Edits to a minibinder against a Variovorax DUF1488 protein

An arginine on a strand of the target, a DUF1488 family protein from Variovorax, marked a site where charged and hydrophobic side chains lay close together. The binder was a helical miniprotein of 85 residues. All structures and binding effects described here came from computation rather than measurement.

Target sequence: MDFEGIYCFDTASVRLAVYPDGPQGARVVAQISEDTLHDGFGTREVGHRLLDVCKNNFRAIELAAVARYRTNKRQSVITLTLGDFTVHRSAQAANEAMRTTREDDAIAA

Starting binder sequence: SLSPEEVAEDKAFLKELLRKLEEAFAADGGLVLDVYDKEASKGSPLIRRRITPIAKEAKKDPNPTRAAIALIKNLEIVLAALEAQ

Predicted starting complex, target first:
């Protein structure tokens, strides 16, 4: 599935499509502001270059958009904010914590 | 050369066209080309000469969603170029 997204100059945001039920299912459009992309993914990119940021992080964005879709299937455009990426950030933190915990357990044993 | 007013009018036209295409993309990617066809003829002769080849090239893609994405991207490049002048 090709990346299906545009940059919107007027709102400084990316709009992209996801298909929670597969390519033949519902088309759901997510909207993500430049500020949210900066804070959520640690990028300084602007404008059209934010499309590449979204491509590179599409699985995290797709997961967040699908989660929102499941709570309100009538929404035509889903606005994602920083809080919607907590699962992605928590997974990174948990991986670091698990690595540290295993090292501590080995020492204590 | 174009007056500052004529340049400002062409920039404003392109911004409004893009806003409408971006709304169409959110509603249904297949609507973008239809909205373009309705709205593009309202531009000045100069802006129309600039954007008509872009639309023609985008429409070569048989997938209407990919064509719509290419159209919006290249129109935004034109807008950026106009604003840089």
């Amino acid at each position: 599935m090709d990346f299906e997204g545009i940059y919107c100059f007027d709102t400084a945001s990316v709009r992209l499509a996801v298909y929670p039920d597969g390519p033949q299912g519902a088309r759901v459009v997510a909207q993500i502001s430049e500020d949210t992309l900066h804070d959520g993914f640690g990028t300084r990119e602007v404008g059209h270059r934010l499309l590449d940021v979204c491509k590179n992080n599409f699985r995290a964005i797709e997961l967040a958009a699908v989660a929102r879709y499941r709570t309100n299937k009538r929404q035509s455009v889903i606005t994602l904010t920083l809080g919607d990426f907590t699962v992605h950030r928590s997974a990174q933190a948990a991986n670091e914590a698990m690595r540290t915990t295993r090292e501590d357990d080995a020492i204590a044993a | 050369s174009l007056s500052p007013e004529e340049v400002a009018e062409d920039k404003a036209f392109l911004k409004e066209l893009l806003r409408k295409l971006e709304e169409a993309f959110a509603a249904d990617g297949g609507l973008v080309l239809d909205v373009y066809d309705k709205e593009a003829s309202k531009g000045s002769p100069l802006i129309r000469r600039r954007i008509t080849p872009i639309a023609k090239e985008a429409k070569k893609d048989p997938n209407p969603t990919r064509a719509a994405i290419a159209l919006i991207k290249n129109l935004e490049i034109v807008l950026a170029a106009l604003e840089a002048q």

The starting design, which was the first baseline, met the target through helices 1 and 4. On helix 1, Glu22 and Phe25 lay against target Ile6 and its neighbors. On helix 4, Thr65, Ile69 and Ile72 covered target Glu4 and Ile6, while Lys73 and Glu76 reached target His48. Each mutant was made from the current baseline and compared with it.

The first mutant carried Ile47→Gln on binder helix 3, where the isoleucine had no lasting contact with the target. It ranked higher and became the baseline. The glutamine also made no lasting contact, so the interface did not explain the gain.

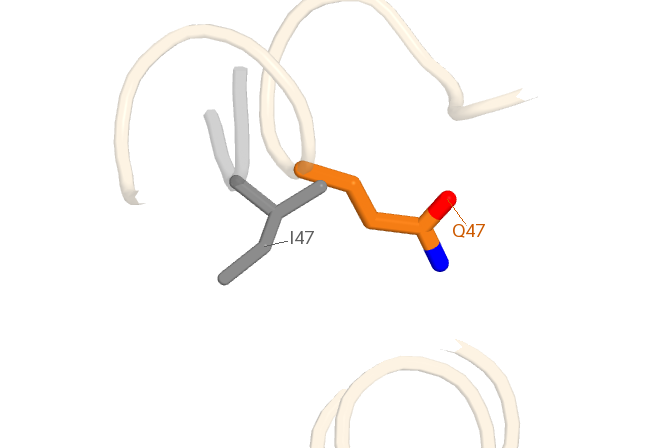
Ile47→Gln, with the old side chain gray and the new one orange; target residues, blue in the close-ups, are too distant to appear here. The close-ups each come from a single predicted structure, whose polar contacts are dashed; the discussion ignores those that don't recur across predictions.

Glu22→Arg and Ala26→Thr were made together on helix 1. Glu22 had rested against target Ile6 and Cys8, with a backbone hydrogen bond to Arg15, while Ala26 only grazed target Arg15, Arg27, Val29 and Val77. The pair outperformed the baseline in silico, and both edits were kept. Arg22 retained the packing on Ile6 and Cys8 and added a salt bridge to target Asp10. Thr26 hydrogen-bonded to Arg15 and made a backbone hydrogen bond to Arg27. Elsewhere, binder Phe25 gained target Leu16, while binder Ile69 and Glu76 lost their packing on Ile6 and His48, respectively. Better polar pairing probably helped, though neither edit could be credited alone.

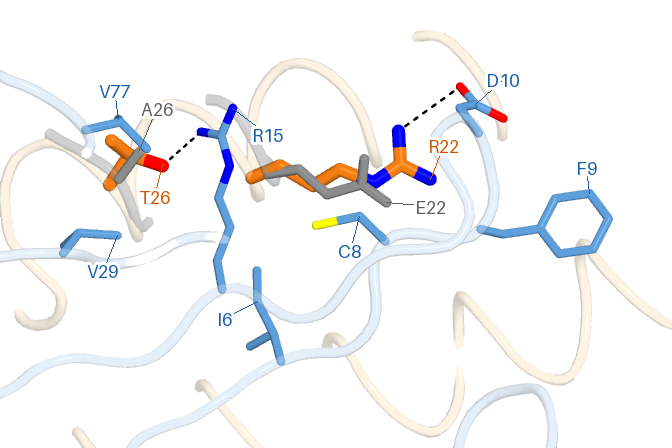
Glu22→Arg and Ala26→Thr, with target residues including Ile6, Cys8, Asp10 and Arg15.

Lys73→His changed a helix 4 residue that lay against target His48. This mutant ranked lower and was set aside. His73 held no steady contact with the target, suggesting that the shorter, stiffer side chain could not follow the path of the lysine.

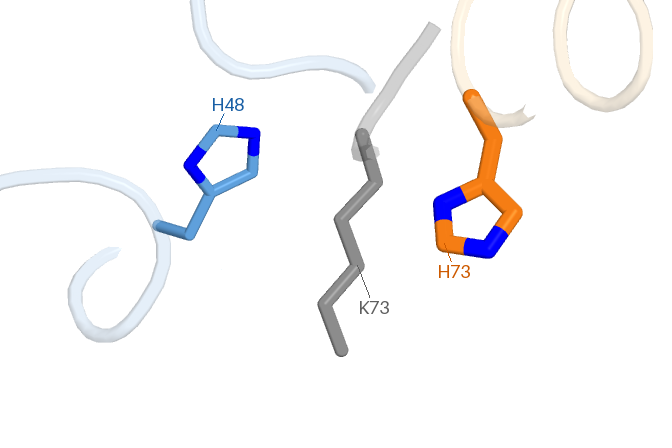
Lys73→His beside target His48.

Arg66→Pro, also on helix 4, replaced the salt-bridge partner of target Asp2. The edit was predicted to be strongly deleterious, and Arg66 stayed. The mutant could not be placed reliably on the target. Proline removes the positive charge and lacks the backbone NH used in helical hydrogen bonds, so a lost ion pair, a disturbed helix or both may have been responsible.

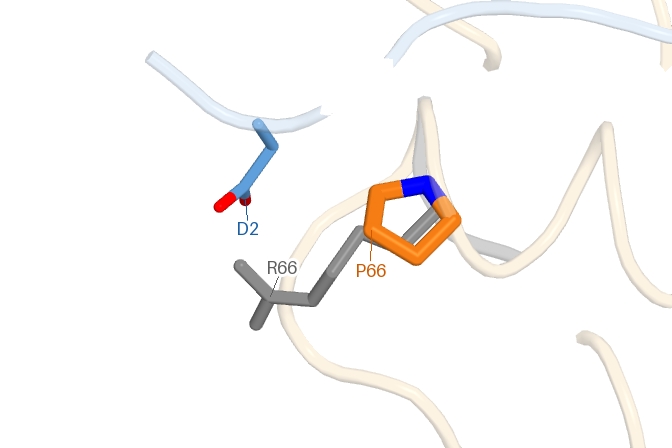
Arg66→Pro laid onto the baseline pose, near target Asp2.

Glu76→Lys reversed the charge of a binder residue that sat against target Tyr7, Cys8 and Phe9 and hydrogen-bonded to the backbone of Phe9. The mutant was expected to be a much weaker binder and was dropped. No dependable bound arrangement emerged. A lysine side chain cannot accept a hydrogen bond from a backbone NH as glutamate can, which plausibly made it a poor partner for this stretch.

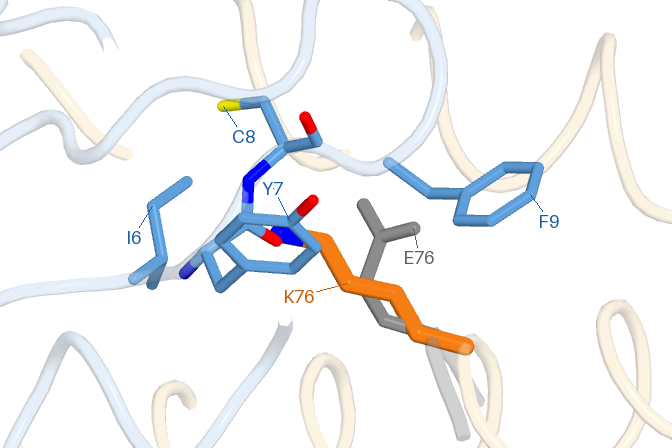
Glu76→Lys laid onto the baseline pose, with target Ile6, Tyr7, Cys8 and Phe9.

Thr26→Trp put a large aromatic group where the binder had hydrogen bonds to target Arg15 and, through the backbone, Arg27. It ranked far lower, leaving the baseline unchanged. Its placement was too uncertain for contacts to be assigned. The indole was probably too bulky for the space that threonine occupied.

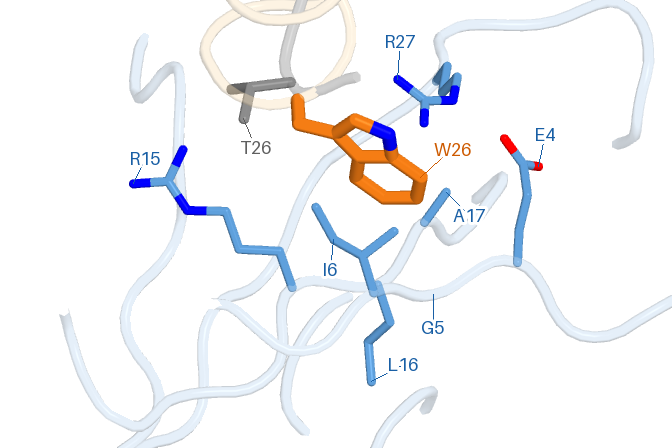
Thr26→Trp, with target residues including Ile6, Arg15 and Arg27.

Glu76→Ser shortened the binder side chain that ran along target Tyr7, Cys8 and Phe9. This mutant underperformed by a wide margin in silico and was not kept. Ser76 made no persistent contact, and binder Phe25 lost its hold on target Leu16. Serine can form hydrogen bonds, but it seemed too short to reach the target backbone.

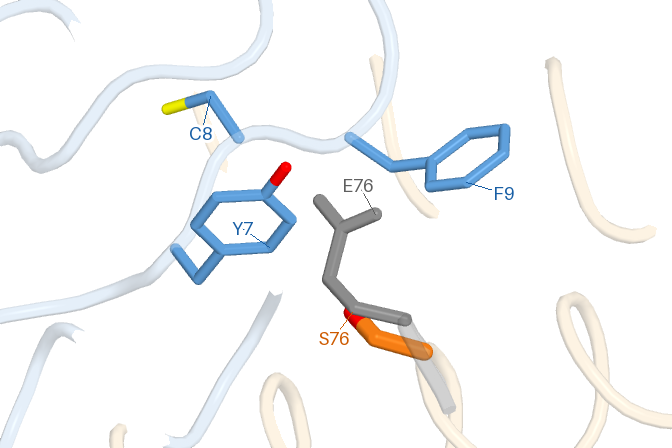
Glu76→Ser beside target Tyr7, Cys8 and Phe9.

Lys73→Phe exchanged the binder lysine next to target His48 for an aromatic ring. The prediction was a much weaker binder, so the lysine stayed. Phe73 nevertheless touched both His48 and Leu51 of the target, and the contacts alone did not explain the loss. The charge or flexibility of lysine may have mattered more than added hydrophobic surface.

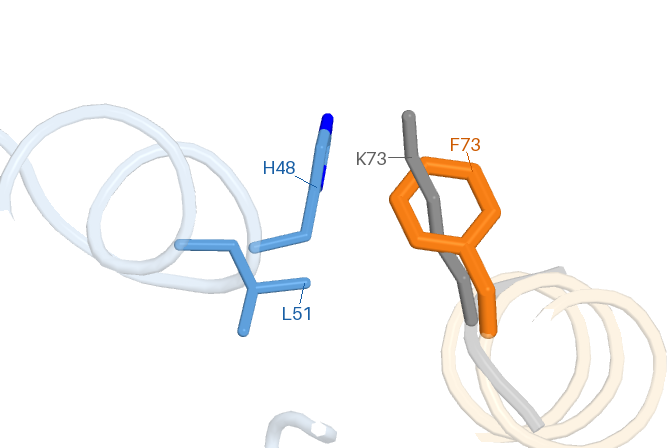
Lys73→Phe with target His48 and Leu51.

Lys73→Ser placed a small polar residue at the same position facing target His48. It ranked far below the baseline and was discarded. Ser73 only brushed His48. Taken with histidine and phenylalanine, this suggested that the position favored a long, flexible, positively charged side chain, although these properties were not tested separately.

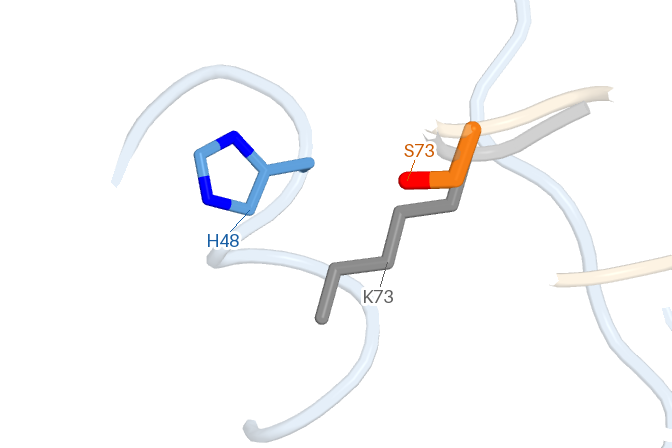
Lys73→Ser beside target His48.

Glu76→Gln substituted an amide of similar length for the binder carboxylate that bonded to the backbone of target Phe9. The edit was predicted to be deleterious and was not carried forward. Gln76 hydrogen-bonded to the backbones of target Tyr7 and Phe9 and still lay against Phe9, but no longer packed against Tyr7 or Cys8. Binder Ile69 regained target Ile6, while binder Phe25 lost Leu16. The extra hydrogen bond may not have made up for the altered packing.

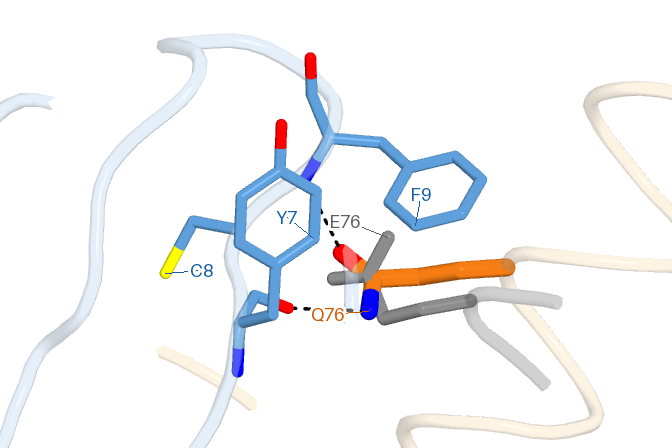
Glu76→Gln beside target Tyr7, Cys8 and Phe9.

Glu76→Asn introduced a shorter amide in place of the glutamate lying along target Tyr7, Cys8 and Phe9. The mutant outperformed the baseline in silico and replaced it. Asn76 hydrogen-bonded to the backbone of Tyr7, and Lys15, Leu18 and Arg19 of binder helix 1 all came to rest against target Phe9. Binder Thr26 lost its backbone hydrogen bond to target Arg27. Since glutamine had not helped, removing the charge was unlikely to be the whole reason. Asparagine was perhaps long enough to reach the strand, unlike serine, yet compact enough to let helix 1 close around Phe9.

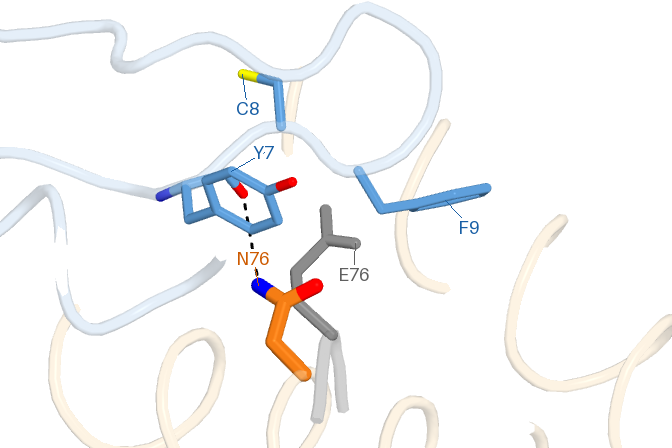
Glu76→Asn beside target Tyr7, Cys8 and Phe9.

Phe25→Glu and Ile69→Asn together made two hydrophobic binder positions polar. Phe25 had covered target Glu4, Ile6, Arg15 and Leu16, with a backbone hydrogen bond to Arg27, and Ile69 had leaned on Glu4. The double mutant ranked far lower, and neither edit was kept. It had no trustworthy position on the target. Lost nonpolar packing and a new negative charge near Glu4 were likely causes, but the effects of the two edits could not be separated.

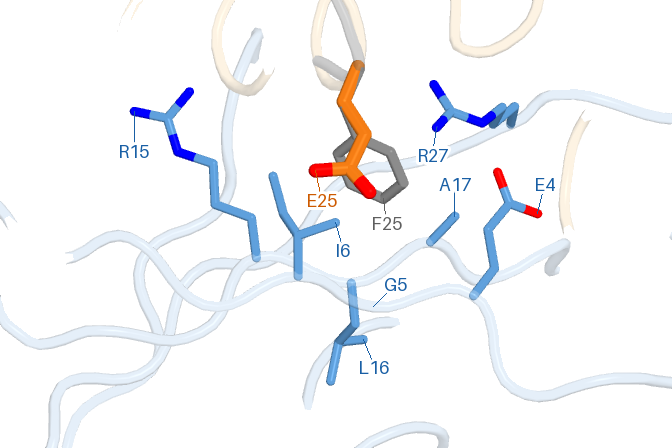
Phe25→Glu laid onto the baseline pose, with target residues including Glu4, Ile6, Arg15 and Leu16.

Phe25→Trp enlarged the binder ring lying over target Glu4, Ile6, Arg15 and Leu16. This edit was predicted to be roughly neutral, and the baseline retained phenylalanine. Trp25 preserved the old contacts and added target Gly5 and Val29. Binder Thr26 also reached Val29 and recovered its backbone bond to Arg27, but binder Arg66 lost its salt bridge to target Asp2. The patch appeared to accept either ring, with gains and losses possibly cancelling.

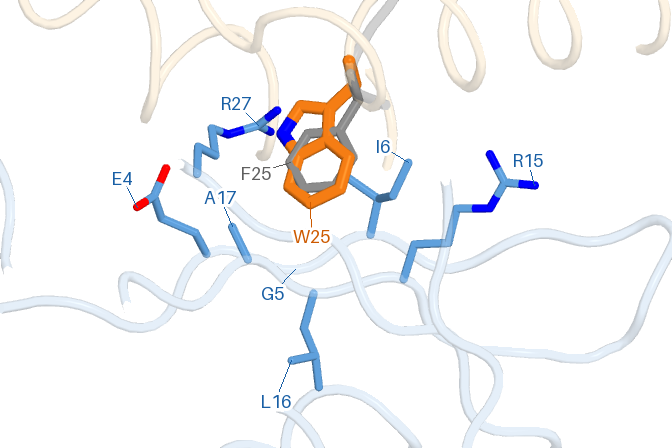
Phe25→Trp, with target residues including Glu4, Gly5, Ile6, Arg15 and Leu16.

Leu79→Ile moved the branch point of a helix 4 side chain that touched target Phe9. A weaker binder was expected from this edit, so leucine remained. Ile79 still touched Phe9, and binder Thr26 regained its backbone bond to target Arg27, but binder Arg19 lost both its contact with Phe9 and its salt bridge to target Asp10. The change in shape may have unsettled the way the two helices shared Phe9.

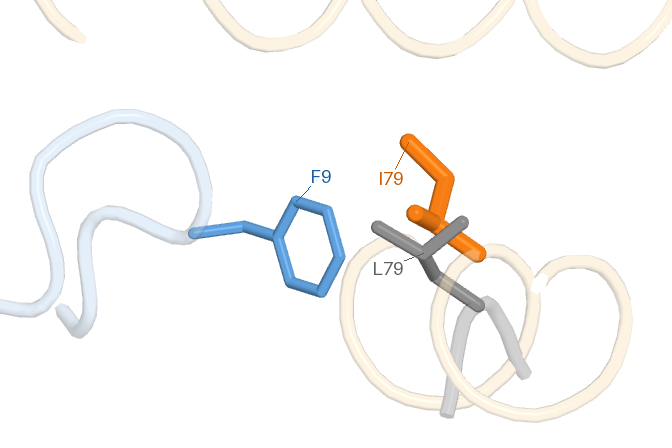
Leu79→Ile beside target Phe9.

Thr26→Val swapped a hydroxyl for a methyl group on the binder residue that hydrogen-bonded to target Arg15. The mutant underperformed heavily in silico and was dropped. Val26 lay against target Arg15 and Val77 and made a backbone bond to Arg27, but the hydrogen bond to Arg15 was gone. Binder Lys15, Leu18 and Arg19 also left target Phe9. Because valine and threonine are nearly the same shape, the result pointed to the hydroxyl as the useful feature.

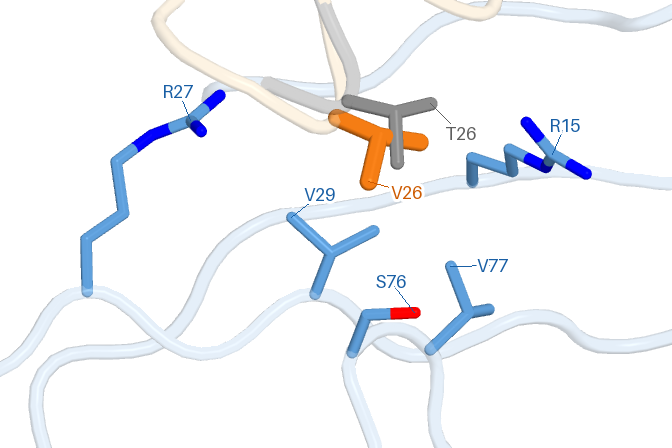
Thr26→Val, with target residues including Arg15, Arg27, Val29 and Val77.

Thr26→Ile gave the same partner of target Arg15 a larger, nonpolar branched side chain. It ranked far lower, and threonine stayed. Ile26 made the same contacts as valine had, and helix 1 again lost its packing on target Phe9. Binder Arg22 gained packing against target Asp10 and a backbone bond to Arg15, but these apparently could not stand in for what was lost.

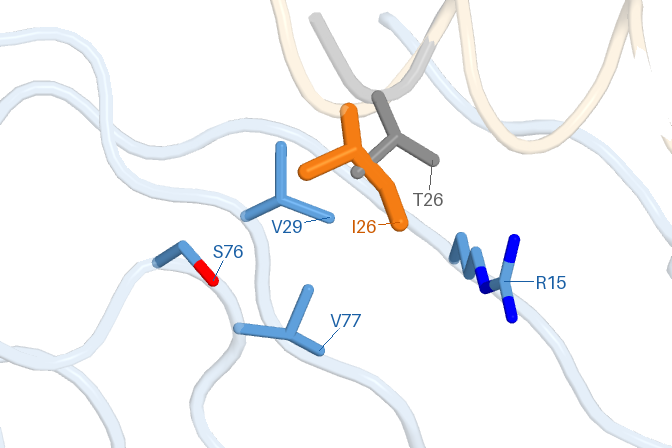
Thr26→Ile, with target residues including Arg15, Val29 and Val77.

Gly29→Ala added a methyl group on binder helix 2, where the glycine only skimmed target Arg27. The mutant ranked about level with the baseline and was not adopted. Ala29 made only faint contact with target Glu4 and Arg27. Binder Phe25 traded target Leu16 for Gly5, and binder Thr26 recovered its backbone bond to Arg27. The position seemed peripheral enough to tolerate a small addition.

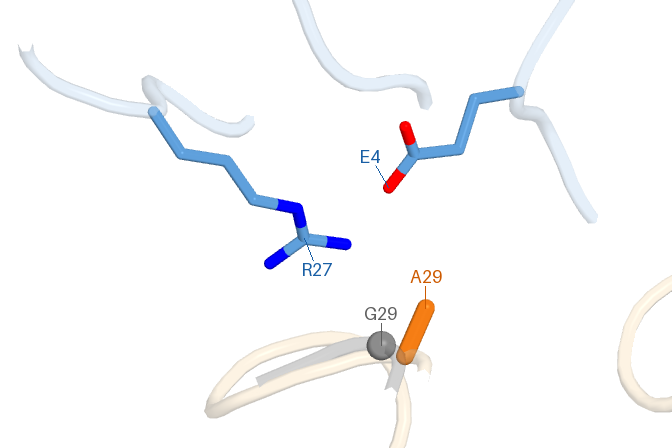
Gly29→Ala near target Glu4 and Arg27.

Thr26→Glu placed a negative charge where the binder threonine hydrogen-bonded to target Arg15. The edit was predicted to be strongly deleterious and was not kept. Glu26 did lie against Arg15 and form a salt bridge with it, but binder Glu23 lost its own bridge to that arginine. The mutant thus appeared to trade one ion pair for another while giving up the compact hydroxyl.

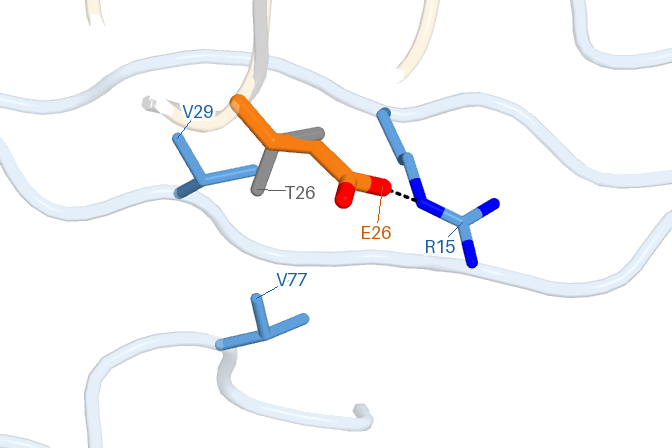
Thr26→Glu with target Arg15, Val29 and Val77.

The best design overall carried Glu22→Arg, Ala26→Thr, Ile47→Gln and Glu76→Asn. It ranked far higher than the starting design, and its interface was predicted with confidence.

Final binder sequence: SLSPEEVAEDKAFLKELLRKLREAFTADGGLVLDVYDKEASKGSPLQRRRITPIAKEAKKDPNPTRAAIALIKNLNIVLAALEAQ

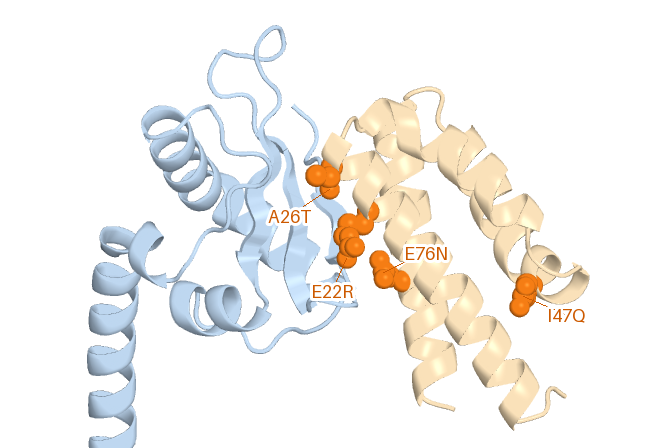
The final complex, with the target pale blue, the binder pale orange and the side chains that differ from the start shown as orange spheres.

On binder helix 1, the predictions favored an aromatic residue at position 25, either phenylalanine or tryptophan, over target Glu4, Ile6, Arg15 and Leu16. Beside it they favored threonine at 26 as a small hydrogen-bonding partner for Arg15. The preferred design also matched the nearby charges, with binder Arg19 and Arg22 facing target Asp10 and binder Glu23 facing Arg15, although none of these three was edited alone.

On helix 4, the predictions favored arginine at 66 opposite target Asp2, lysine at 73 against target His48 and Leu51, and asparagine at 76 bonded to the backbone of target Tyr7. Leucine was preferred to isoleucine at 79, where it joined binder Lys15, Leu18 and Arg19 around target Phe9.

The predictions disfavored nonpolar branched, aromatic or acidic replacements at binder position 26, proline at 66, rings or serine at 73, and lysine, serine or glutamine at 76, as well as making 25 and 69 polar together. Added contacts were a poor guide by themselves, since several mutants gained one in one place, lost an established interaction in another and ranked no higher.